Side-chain swaps in a minibinder against a GAF domain

The target was a GAF domain-containing protein from Microcella alkaliphila.

Target sequence: MTSLTLAEAHQRATVNPGVILFTGSVIADGASSMARIYSSDEAVYPVGGRKLIDGQVSPMWFERVVQGGLPFFGPDRASVREFFFDSTVIESLGCGAIINVPVRDEGITIGSLNFLDREGAYTDESVAAAVAIAAQLVPAFRDAKLNL

Starting minibinder: MSQEELDEMFEAAEKKFKKAVDRLSDGDARRFLELFKEFKNAGDKKERKEEIIEEYIEFLKKKDLLFV

Modelled complex:
């Protein structure tokens, strides 16, 4: 599949599962950081922002999403506050729920696609929709990683 | 946001700071500690607490301490 762009994925995400904020990040710098490659709100979450995996990423989140290749679903503010260092920024945008979907290239997680909306907006059906979108983005994430 | 919600949100932020403090620069760590102290000292002054949270958010953005 060579055709789905991050901008097209964002458009689909606004329909289902819905997003206030939609971002994508790739694993970079010898697997020591994640670099944002797409943002629906660049004023707050600019493209090119880097986060150190050691220090800014919950070990349990890393184990689930990056190592385990499983989506993370935080349905409420308590979940967001527990797992995300930037929960205050997330809440300032009106968000209180999150889905992170690993983008996997031949069994290796190369990035994460992130869907955020108000508390209570997402269900298990929302997670399935997010996973379906992310599955079509391996080429886009691969290309973005090469162009860092 | 109620005072209780403001307190809960910032308590969670402080908890995450304590787990990450060894990985922050001395300057960043001091700024976070200053904000947490000012928040505690604000007592029942909700508007002041809201101002401190806005300063905290701007500091996170300025320092690119953003996960998503």
């Amino acid at each position: 599949m060579t055709s789905l762009t991050l901008a097209e994925a964002h458009q689909r995400a606004t329909v289902n599962p819905g997003v206030i904020l939609f971002t994508g990040s790739v694993i970079a710098d010898g697997a020591s950081s994640m670099a944002r490659i797409y943002s629906s709100d660049e004023a707050v979450y600019p493209v090119g922002g880097r986060k150190l995996i050691d220090g800014q990423v919950s070990p349990m989140w890393f184990e689930r999403v990056v190592q385990g290749g499983l989506p993370f679903f935080g349905p409420d503010r308590a979940s967001v506050r527990e797992f995300f260092f930037d929960s205050t920024v997330i809440e300032s945008l009106g968000c209180g729920a999150i889905i992170n979907v690993p983008v996997r290239d031949e069994g290796i997680t190369i990035g994460s696609l992130n869907f955020l909306d108000r508390e209570g907006a997402y269900t298990d059906e929302s997670v399935a929709a997010a996973v379906a979108i992310a599955a079509q983005l391996v080429p886009a994430f691969r290309d973005a990683k090469l162009n860092l | 946001m109620s005072q209780e919600e403001l307190d809960e949100m910032f308590e969670a932020a402080e908890k995450k700071f304590k787990k990450a403090v060894d990985r922050l620069s001395d300057g960043d760590a001091r700024r976070f500690l200053e904000l947490f102290k000012e928040f505690k000292n604000a007592g029942d002054k909700k508007e002041r607490k809201e101002e401190i949270i806005e300063e905290y958010i701007e500091f996170l953005k300025k320092k690119d301490l953003l996960f998503v």

Every structure and binding outcome here came from computation, and none was measured.

We began with K16Q. Lys16, in the binder's first helix, lay against the target's Phe84 and Phe85 and hydrogen-bonded to the backbone of Arg81. Predicted binding improved after the swap, and this variant became the working design. Gln16 kept both phenylalanines but bonded to the backbone of Glu82 instead, while the binder's Ala20 came against Phe85. A neutral side chain may have sat more comfortably beside those rings and the positively charged Arg81.

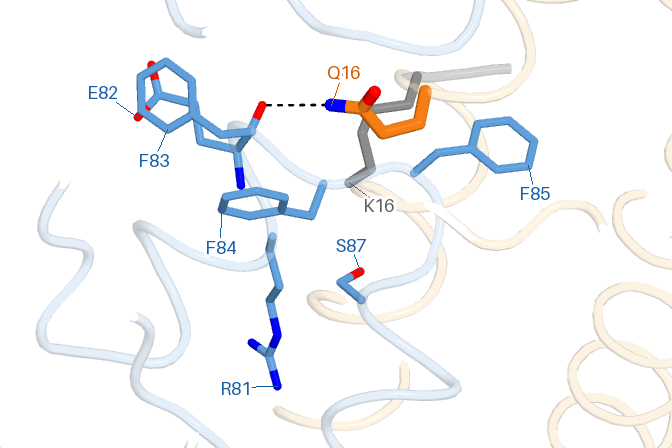
K16Q is shown with target residues Arg81 to Phe85 and Ser87, with the old side chain in gray, the new one in orange and the target in blue. These views use one predicted model apiece and draw its polar contacts as dashes; some don't hold up in repeat predictions, and the text doesn't count them.

Next came E5K+L66N. Glu5, in the first helix, only grazed the target's Arg77 and Arg81, while Leu66, in the binder's tail, rested on Tyr45 and Val89. The pair was predicted to hurt binding badly and was dropped. Lys5 just reached Glu91. Asn66 kept leucine's partners and added hydrogen bonds with Arg36 and Val44. Elsewhere, the binder's Glu8 gained a salt bridge to Arg81, and its Asp64 lost a bond to Arg50. Either a positive charge near arginines or a polar group on a greasy patch could have been costly.

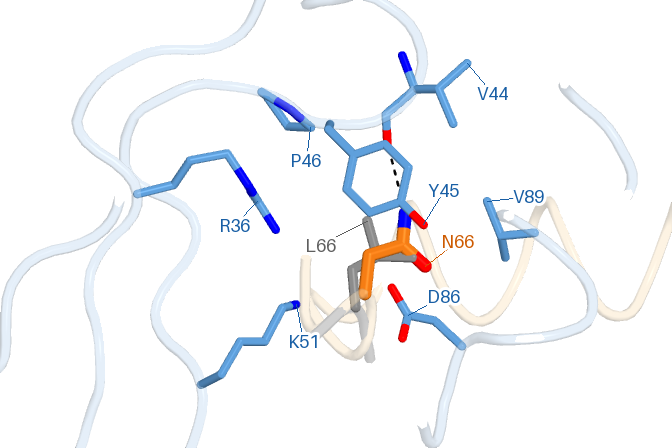
L66N is shown among target residues including Arg36, Val44, Tyr45 and Val89.

M9E changed a first-helix methionine that leaned on the target's Thr88 and Glu91. With this swap included, the binder was expected to underperform the working design. Glu9 still touched Thr88, but it brought a negative charge close to Glu91, and repulsion was a likely cause.

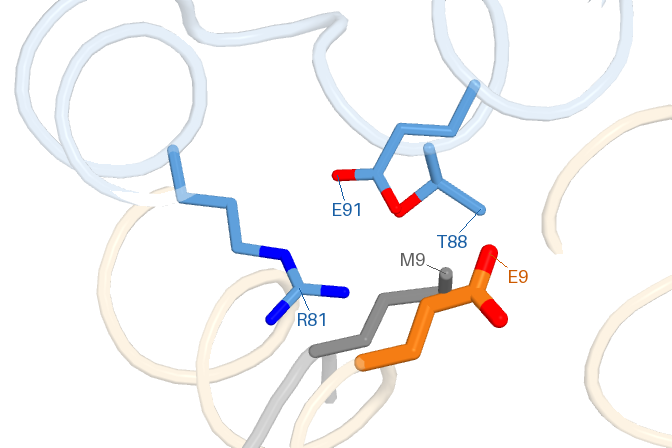
M9E is shown with the target's Arg81, Thr88 and Glu91.

M9D put a shorter acid in place of that same methionine against Thr88 and Glu91. This binder ended up with far worse predicted binding, so Met9 stayed. Asp9 hydrogen-bonded to Thr88 but also sat near Glu91, and the binder's Leu60 lost touch with Phe85. The new bond apparently could not pay for the like charges and the lost nonpolar surface.

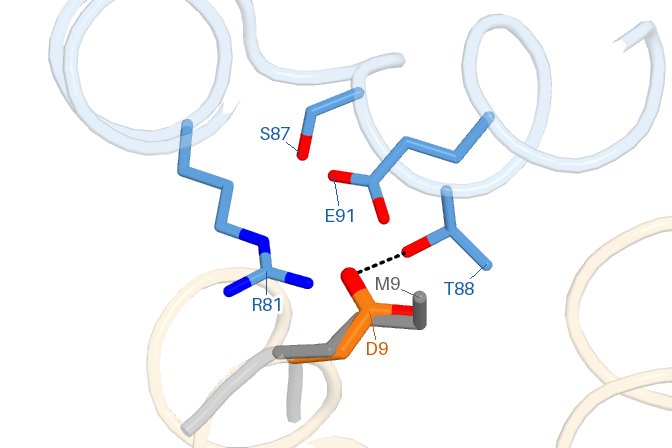
M9D is shown with the target's Arg81, Ser87, Thr88 and Glu91.

L65P took us back to the tail, where Leu65 had started out against the target's Phe85. Once it was made, the binder was predicted to bind much worse. Pro65 merely brushed Lys51, and although the binder's Leu66 gained a backbone bond to Lys51, Asp64 lost its bond to Arg50. Proline restricts the backbone, so removing leucine this way may have forced the tail into a less suitable shape.

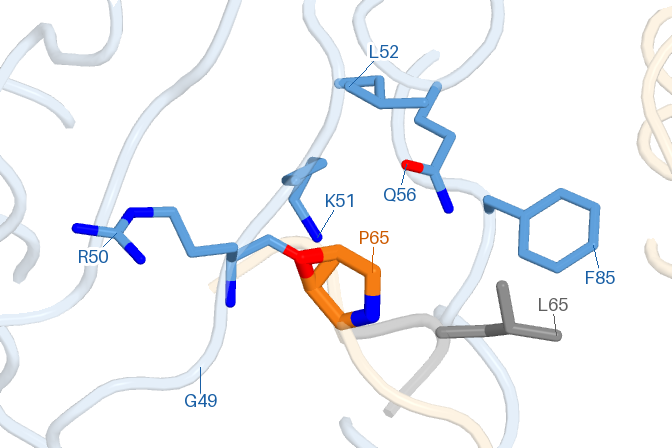
L65P is shown with the target's Gly49 to Leu52, Gln56 and Phe85.

F67I altered a tail residue whose ring nestled among the target's Lys51, Val57, Trp61 and Phe84, and whose backbone bonded to Lys51 and Asp86. It did essentially nothing to predicted binding, and Phe67 stayed. Ile67 kept the backbone bonds but traded Val57 and Trp61 for Gln56, Phe85 and Asp86. The binder's Arg23 also exchanged its salt bridge to Asp54 for a bond to the Gly55 backbone. Perhaps backbone bonding and hydrophobic bulk mattered more here than the ring itself.

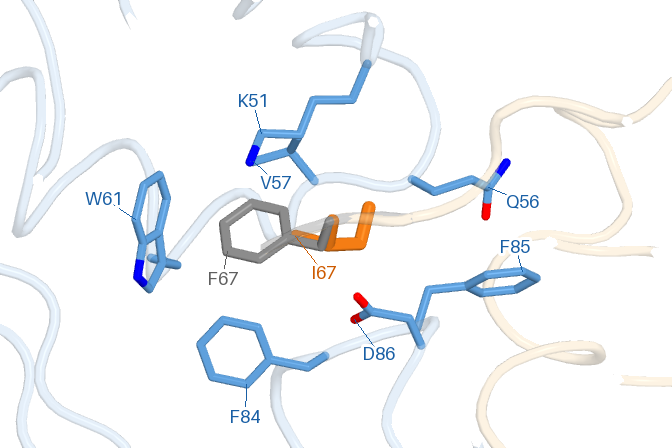
F67I is shown among target residues including Lys51, Val57, Trp61, Phe84 and Asp86.

E5D shortened the glutamate that made only glancing contact with the target's Arg77 and Arg81. Modelled binding improved, and the swap joined K16Q in the working design. Asp5 formed salt bridges with both arginines. The charge had not changed, so the gain probably came from placement, with the shorter, less flexible side chain holding its carboxylate where the arginines could use it.

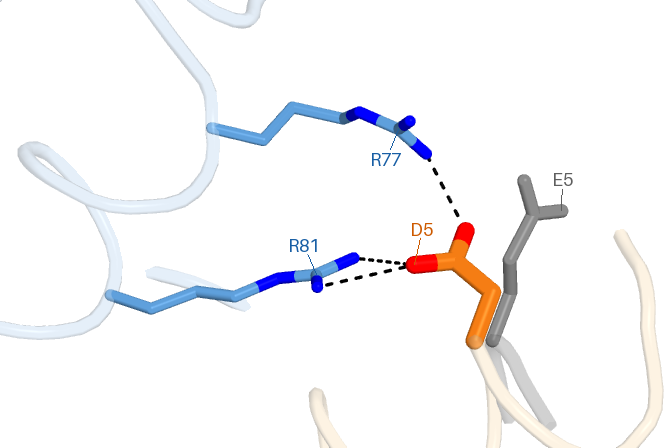
E5D is shown with the target's Arg77 and Arg81.

Y56H+K61I changed the binder's third helix, where Tyr56 rested on the target's Thr88 and Lys61 on Val44. In the prediction, the pair helped binding, and both swaps were carried forward. His56 stayed against Thr88 and added a hydrogen bond to it, while Ile61 reached Val89 as well as Val44. Histidine plausibly suited the threonine's hydroxyl and isoleucine the valines, but neither was tried alone, so we could not divide the credit.

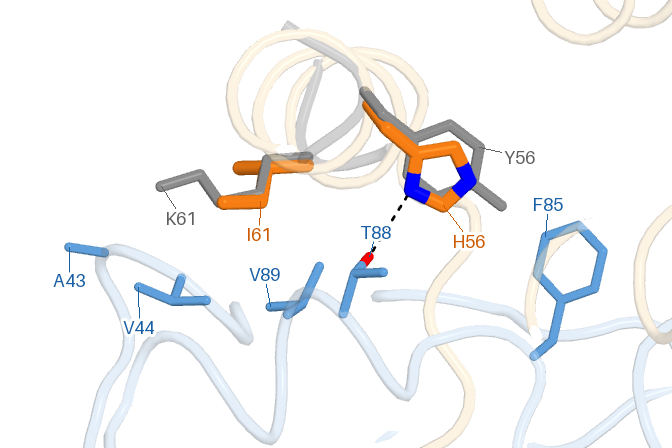
Y56H+K61I is shown with the target's Ala43, Val44, Phe85, Thr88 and Val89.

Q16I replaced the glutamine that bonded to the target's Glu82 backbone and lay against Phe84 and Phe85. With it, the binder was expected to track the working design closely, and Gln16 was retained. Ile16 gave up the hydrogen bond but touched the stretch from Glu82 to Phe85, and the binder's Met9 reached Arg81. Extra packing may have offset the missing bond. Since isoleucine matched glutamine, the earlier gain may have owed something to removing lysine's charge.

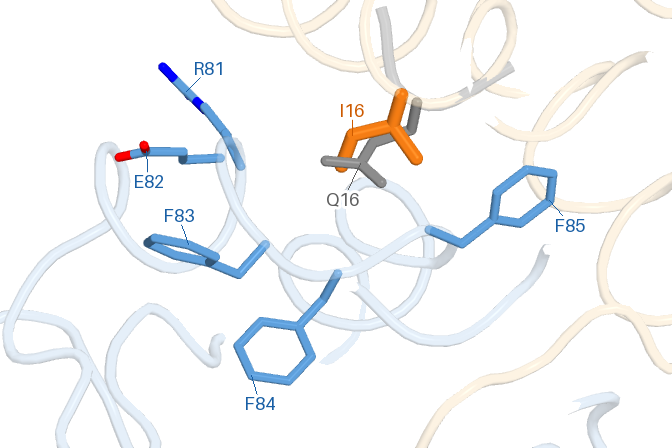
Q16I is shown with target residues Arg81 to Phe85.

D64Q neutralized the tail aspartate that hydrogen-bonded to the backbone of the target's Arg50. The binder ended up with about the same predicted binding, and the swap was not kept. Gln64 bonded to the backbone of Val44 instead and leaned on Pro46, so one modest attachment seemed to stand in for another.

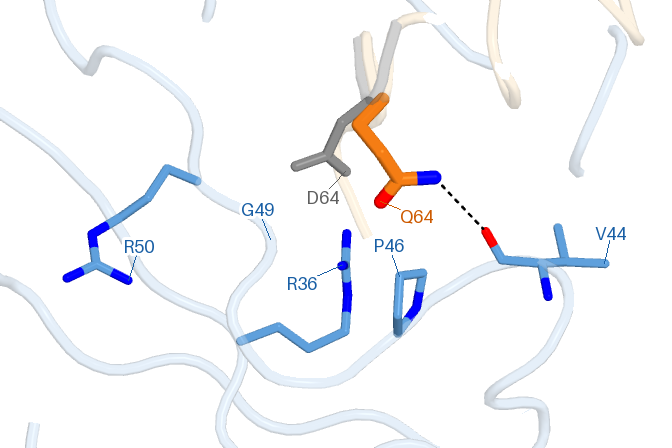
D64Q is shown with the target's Arg36, Val44, Pro46, Gly49 and Arg50.

R23I removed a first-helix arginine that lay along the target's Asp54 and Gly55 and formed a salt bridge with Asp54. This variant was predicted to bind equally well, leaving the working design unchanged. Ile23 settled against Leu52, Gly55 and Gln56. The salt bridge may have been worth little, as often happens where water competes for the charges.

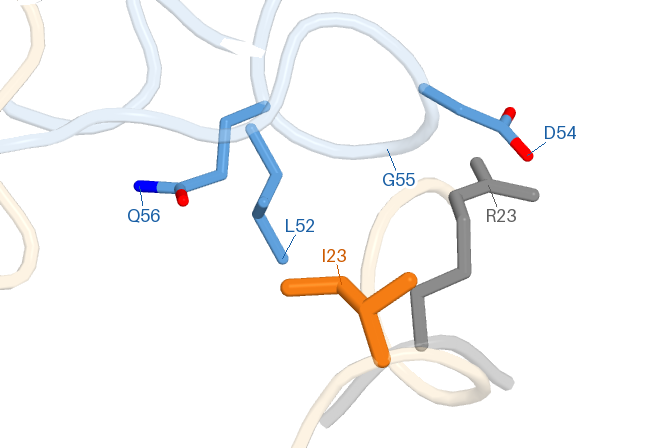
R23I is shown with the target's Leu52, Asp54, Gly55 and Gln56.

D64K reversed the charge of the aspartate bonded to the target's Arg50 backbone. Its effect on computed binding was negligible, and Asp64 remained. Lys64 made only fleeting contact with Arg50, with no replacement bond. Taken with the glutamine, this suggested that neither the charge nor the hydrogen bond at this position contributed much.

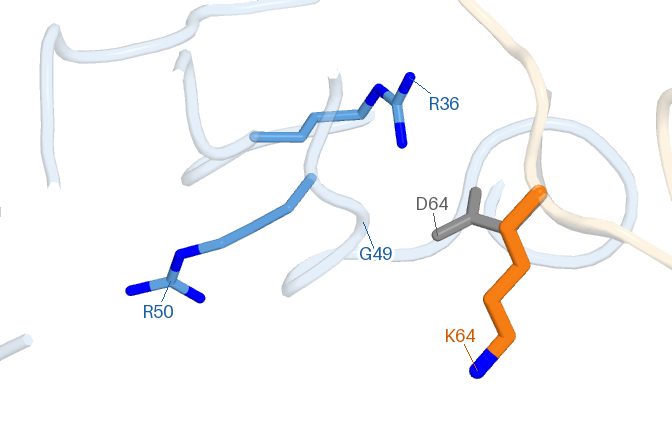
D64K is shown with the target's Arg36, Gly49 and Arg50.

F17R changed a first-helix phenylalanine that only skimmed the target's Phe85. Predicted binding was reduced, and the variant was set aside. Arg17 skimmed Phe85 too, and the binder's Glu8 gained a salt bridge to Arg81, so the contacts did not explain the loss. The phenylalanine may have been supporting the binder's own fold.

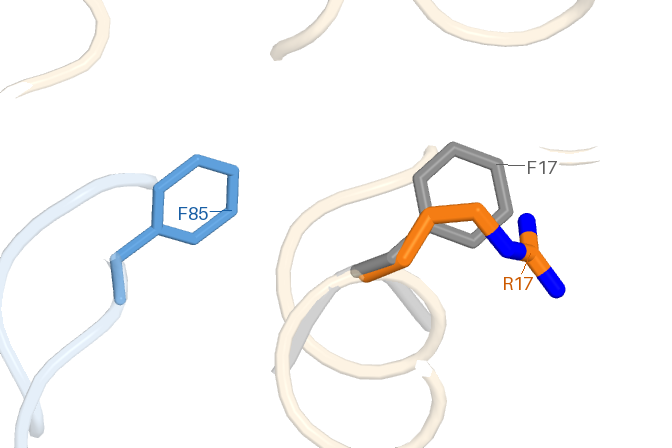
F17R is shown with the target's Phe85.

R23Y put a ring in place of the arginine that touched the target's Gly55 and paired with Asp54. The swap seemed not to matter for modelled binding, and Arg23 stayed. Tyr23 lay against the same residues without the salt bridge. As with isoleucine, simple contact with this target loop appeared to be enough.

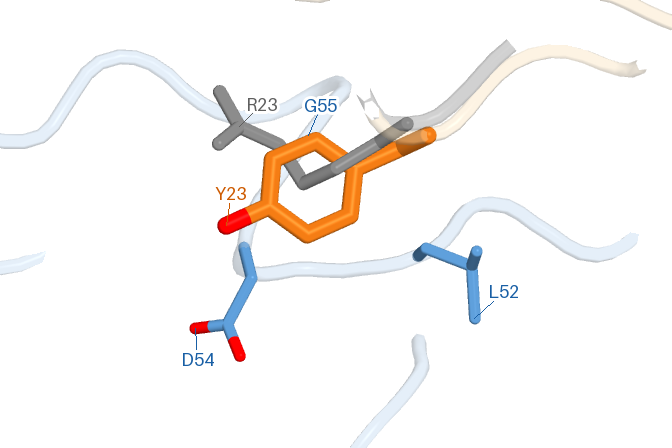
R23Y is shown with the target's Leu52, Asp54 and Gly55.

M9Y revisited the methionine resting on the target's Thr88 and Glu91. Carrying it, the binder was expected to fall far short of the working design. Tyr9 kept both partners, reached Arg81 and hydrogen-bonded to the Thr88 backbone, so the contacts offered no clear reason. Charge could not explain this loss as it might for the acids. Possibly the site needed methionine's slim, flexible, nonpolar chain, which none of the replacements offered.

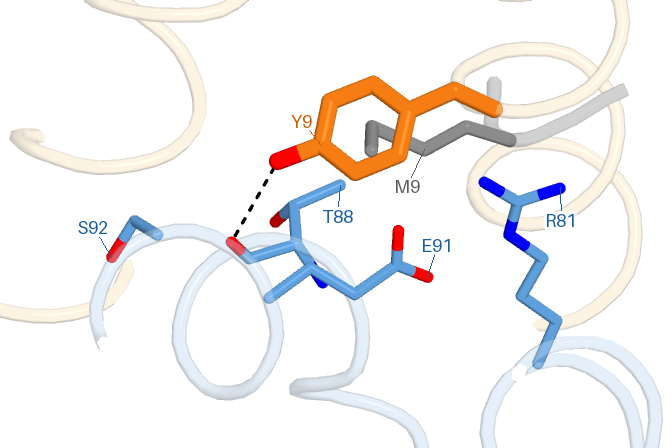
M9Y is shown with the target's Arg81, Thr88, Glu91 and Ser92.

In A12M+H56Q, the swaps fell on the first helix's Ala12, which sat against the target's Arg81, and on His56, which both leaned on and bonded to Thr88. The binder ended up with much poorer predicted binding, and neither swap was kept. Met12 touched Arg81 and Glu82, Gln56 kept the hydrogen bond but lost the packing, and the binder's Glu8 again paired with Arg81. Crowding at position 12, the missing ring at 56, or both could have been responsible.

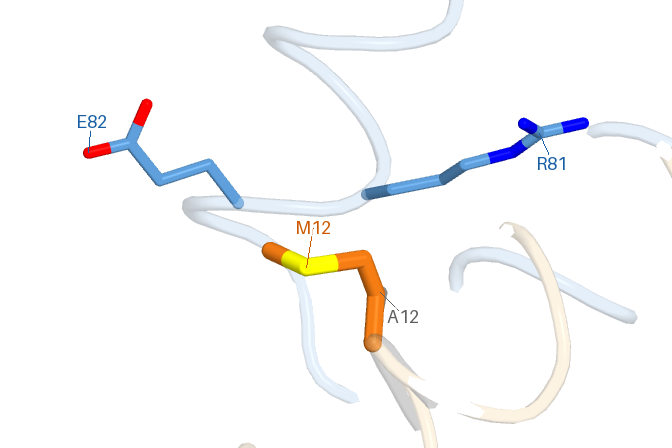
A12M is shown with the target's Arg81 and Glu82.

L65S shrank the tail leucine, which by then only brushed the target's Gln56, Phe85 and Asp86. With serine there, the binder was predicted to bind worse, so Leu65 stayed. Ser65 found no lasting partner. The binder's Asp64 gained a salt bridge to Arg36, but Leu66 came away from Tyr45 and Val89, and Phe67 from Val57. Together with the proline result, this suggested that leucine helped position the tail while touching little itself.

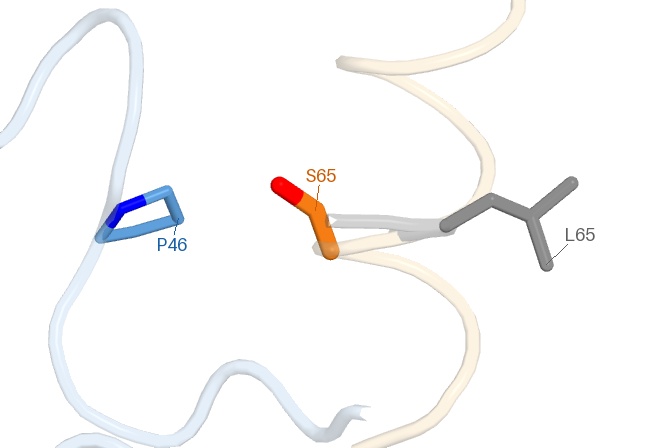
L65S is shown near the target's Pro46, with the old binder laid onto the new pose.

The best design overall carried E5D+K16Q+Y56H+K61I. Its predicted binding was far better than that of the starting design, and its interface was modelled with confidence.

Final minibinder: MSQEDLDEMFEAAEKQFKKAVDRLSDGDARRFLELFKEFKNAGDKKERKEEIIEEHIEFLIKKDLLFV

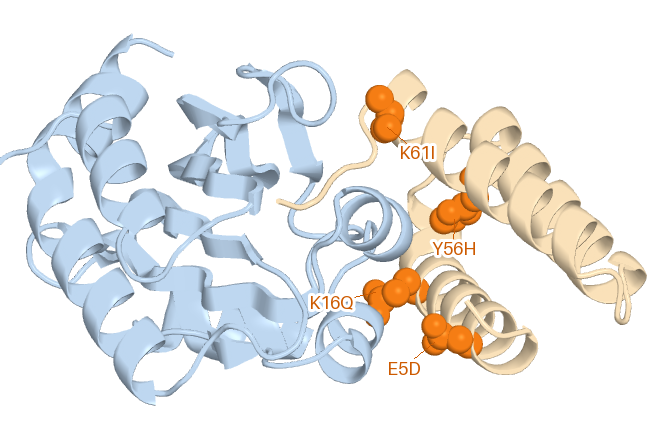
The whole final complex is shown with the target in pale blue, the binder in pale orange and the side chains that differ from the start as orange spheres.

So what did this target want? Along the binder's first helix, the predictions favored a short acid at position 5 for the target's Arg77 and Arg81, methionine at 9 against Thr88 and Glu91, and a neutral glutamine or isoleucine at 16 beside Phe84 and Phe85. In the third helix, they favored histidine at 56 for Thr88 together with isoleucine at 61 for Val44 and Val89. The binder's Ile57 and Leu60 also covered Val89, and its Ala20, Phe32 and Leu60 met Phe85, though none of these was varied.

In the tail, the predictions favored leucine at 65 and a sizable hydrophobic residue at 67, with its backbone bonded to the target's Lys51 and Asp86. The binder's Leu66 covered Tyr45 and Val89, and its untested Val68 made backbone bonds to Thr23, Arg36 and Asp86. Positions 23 and 64 tolerated every swap tried.

The predictions argued against acids or tyrosine at 9, arginine at 17, proline or serine at 65, and the pairs E5K+L66N and A12M+H56Q. Several of those variants gained hydrogen bonds or salt bridges and still lost predicted binding, so a new polar contact was a poor guide unless the packing and shape around it also suited the target.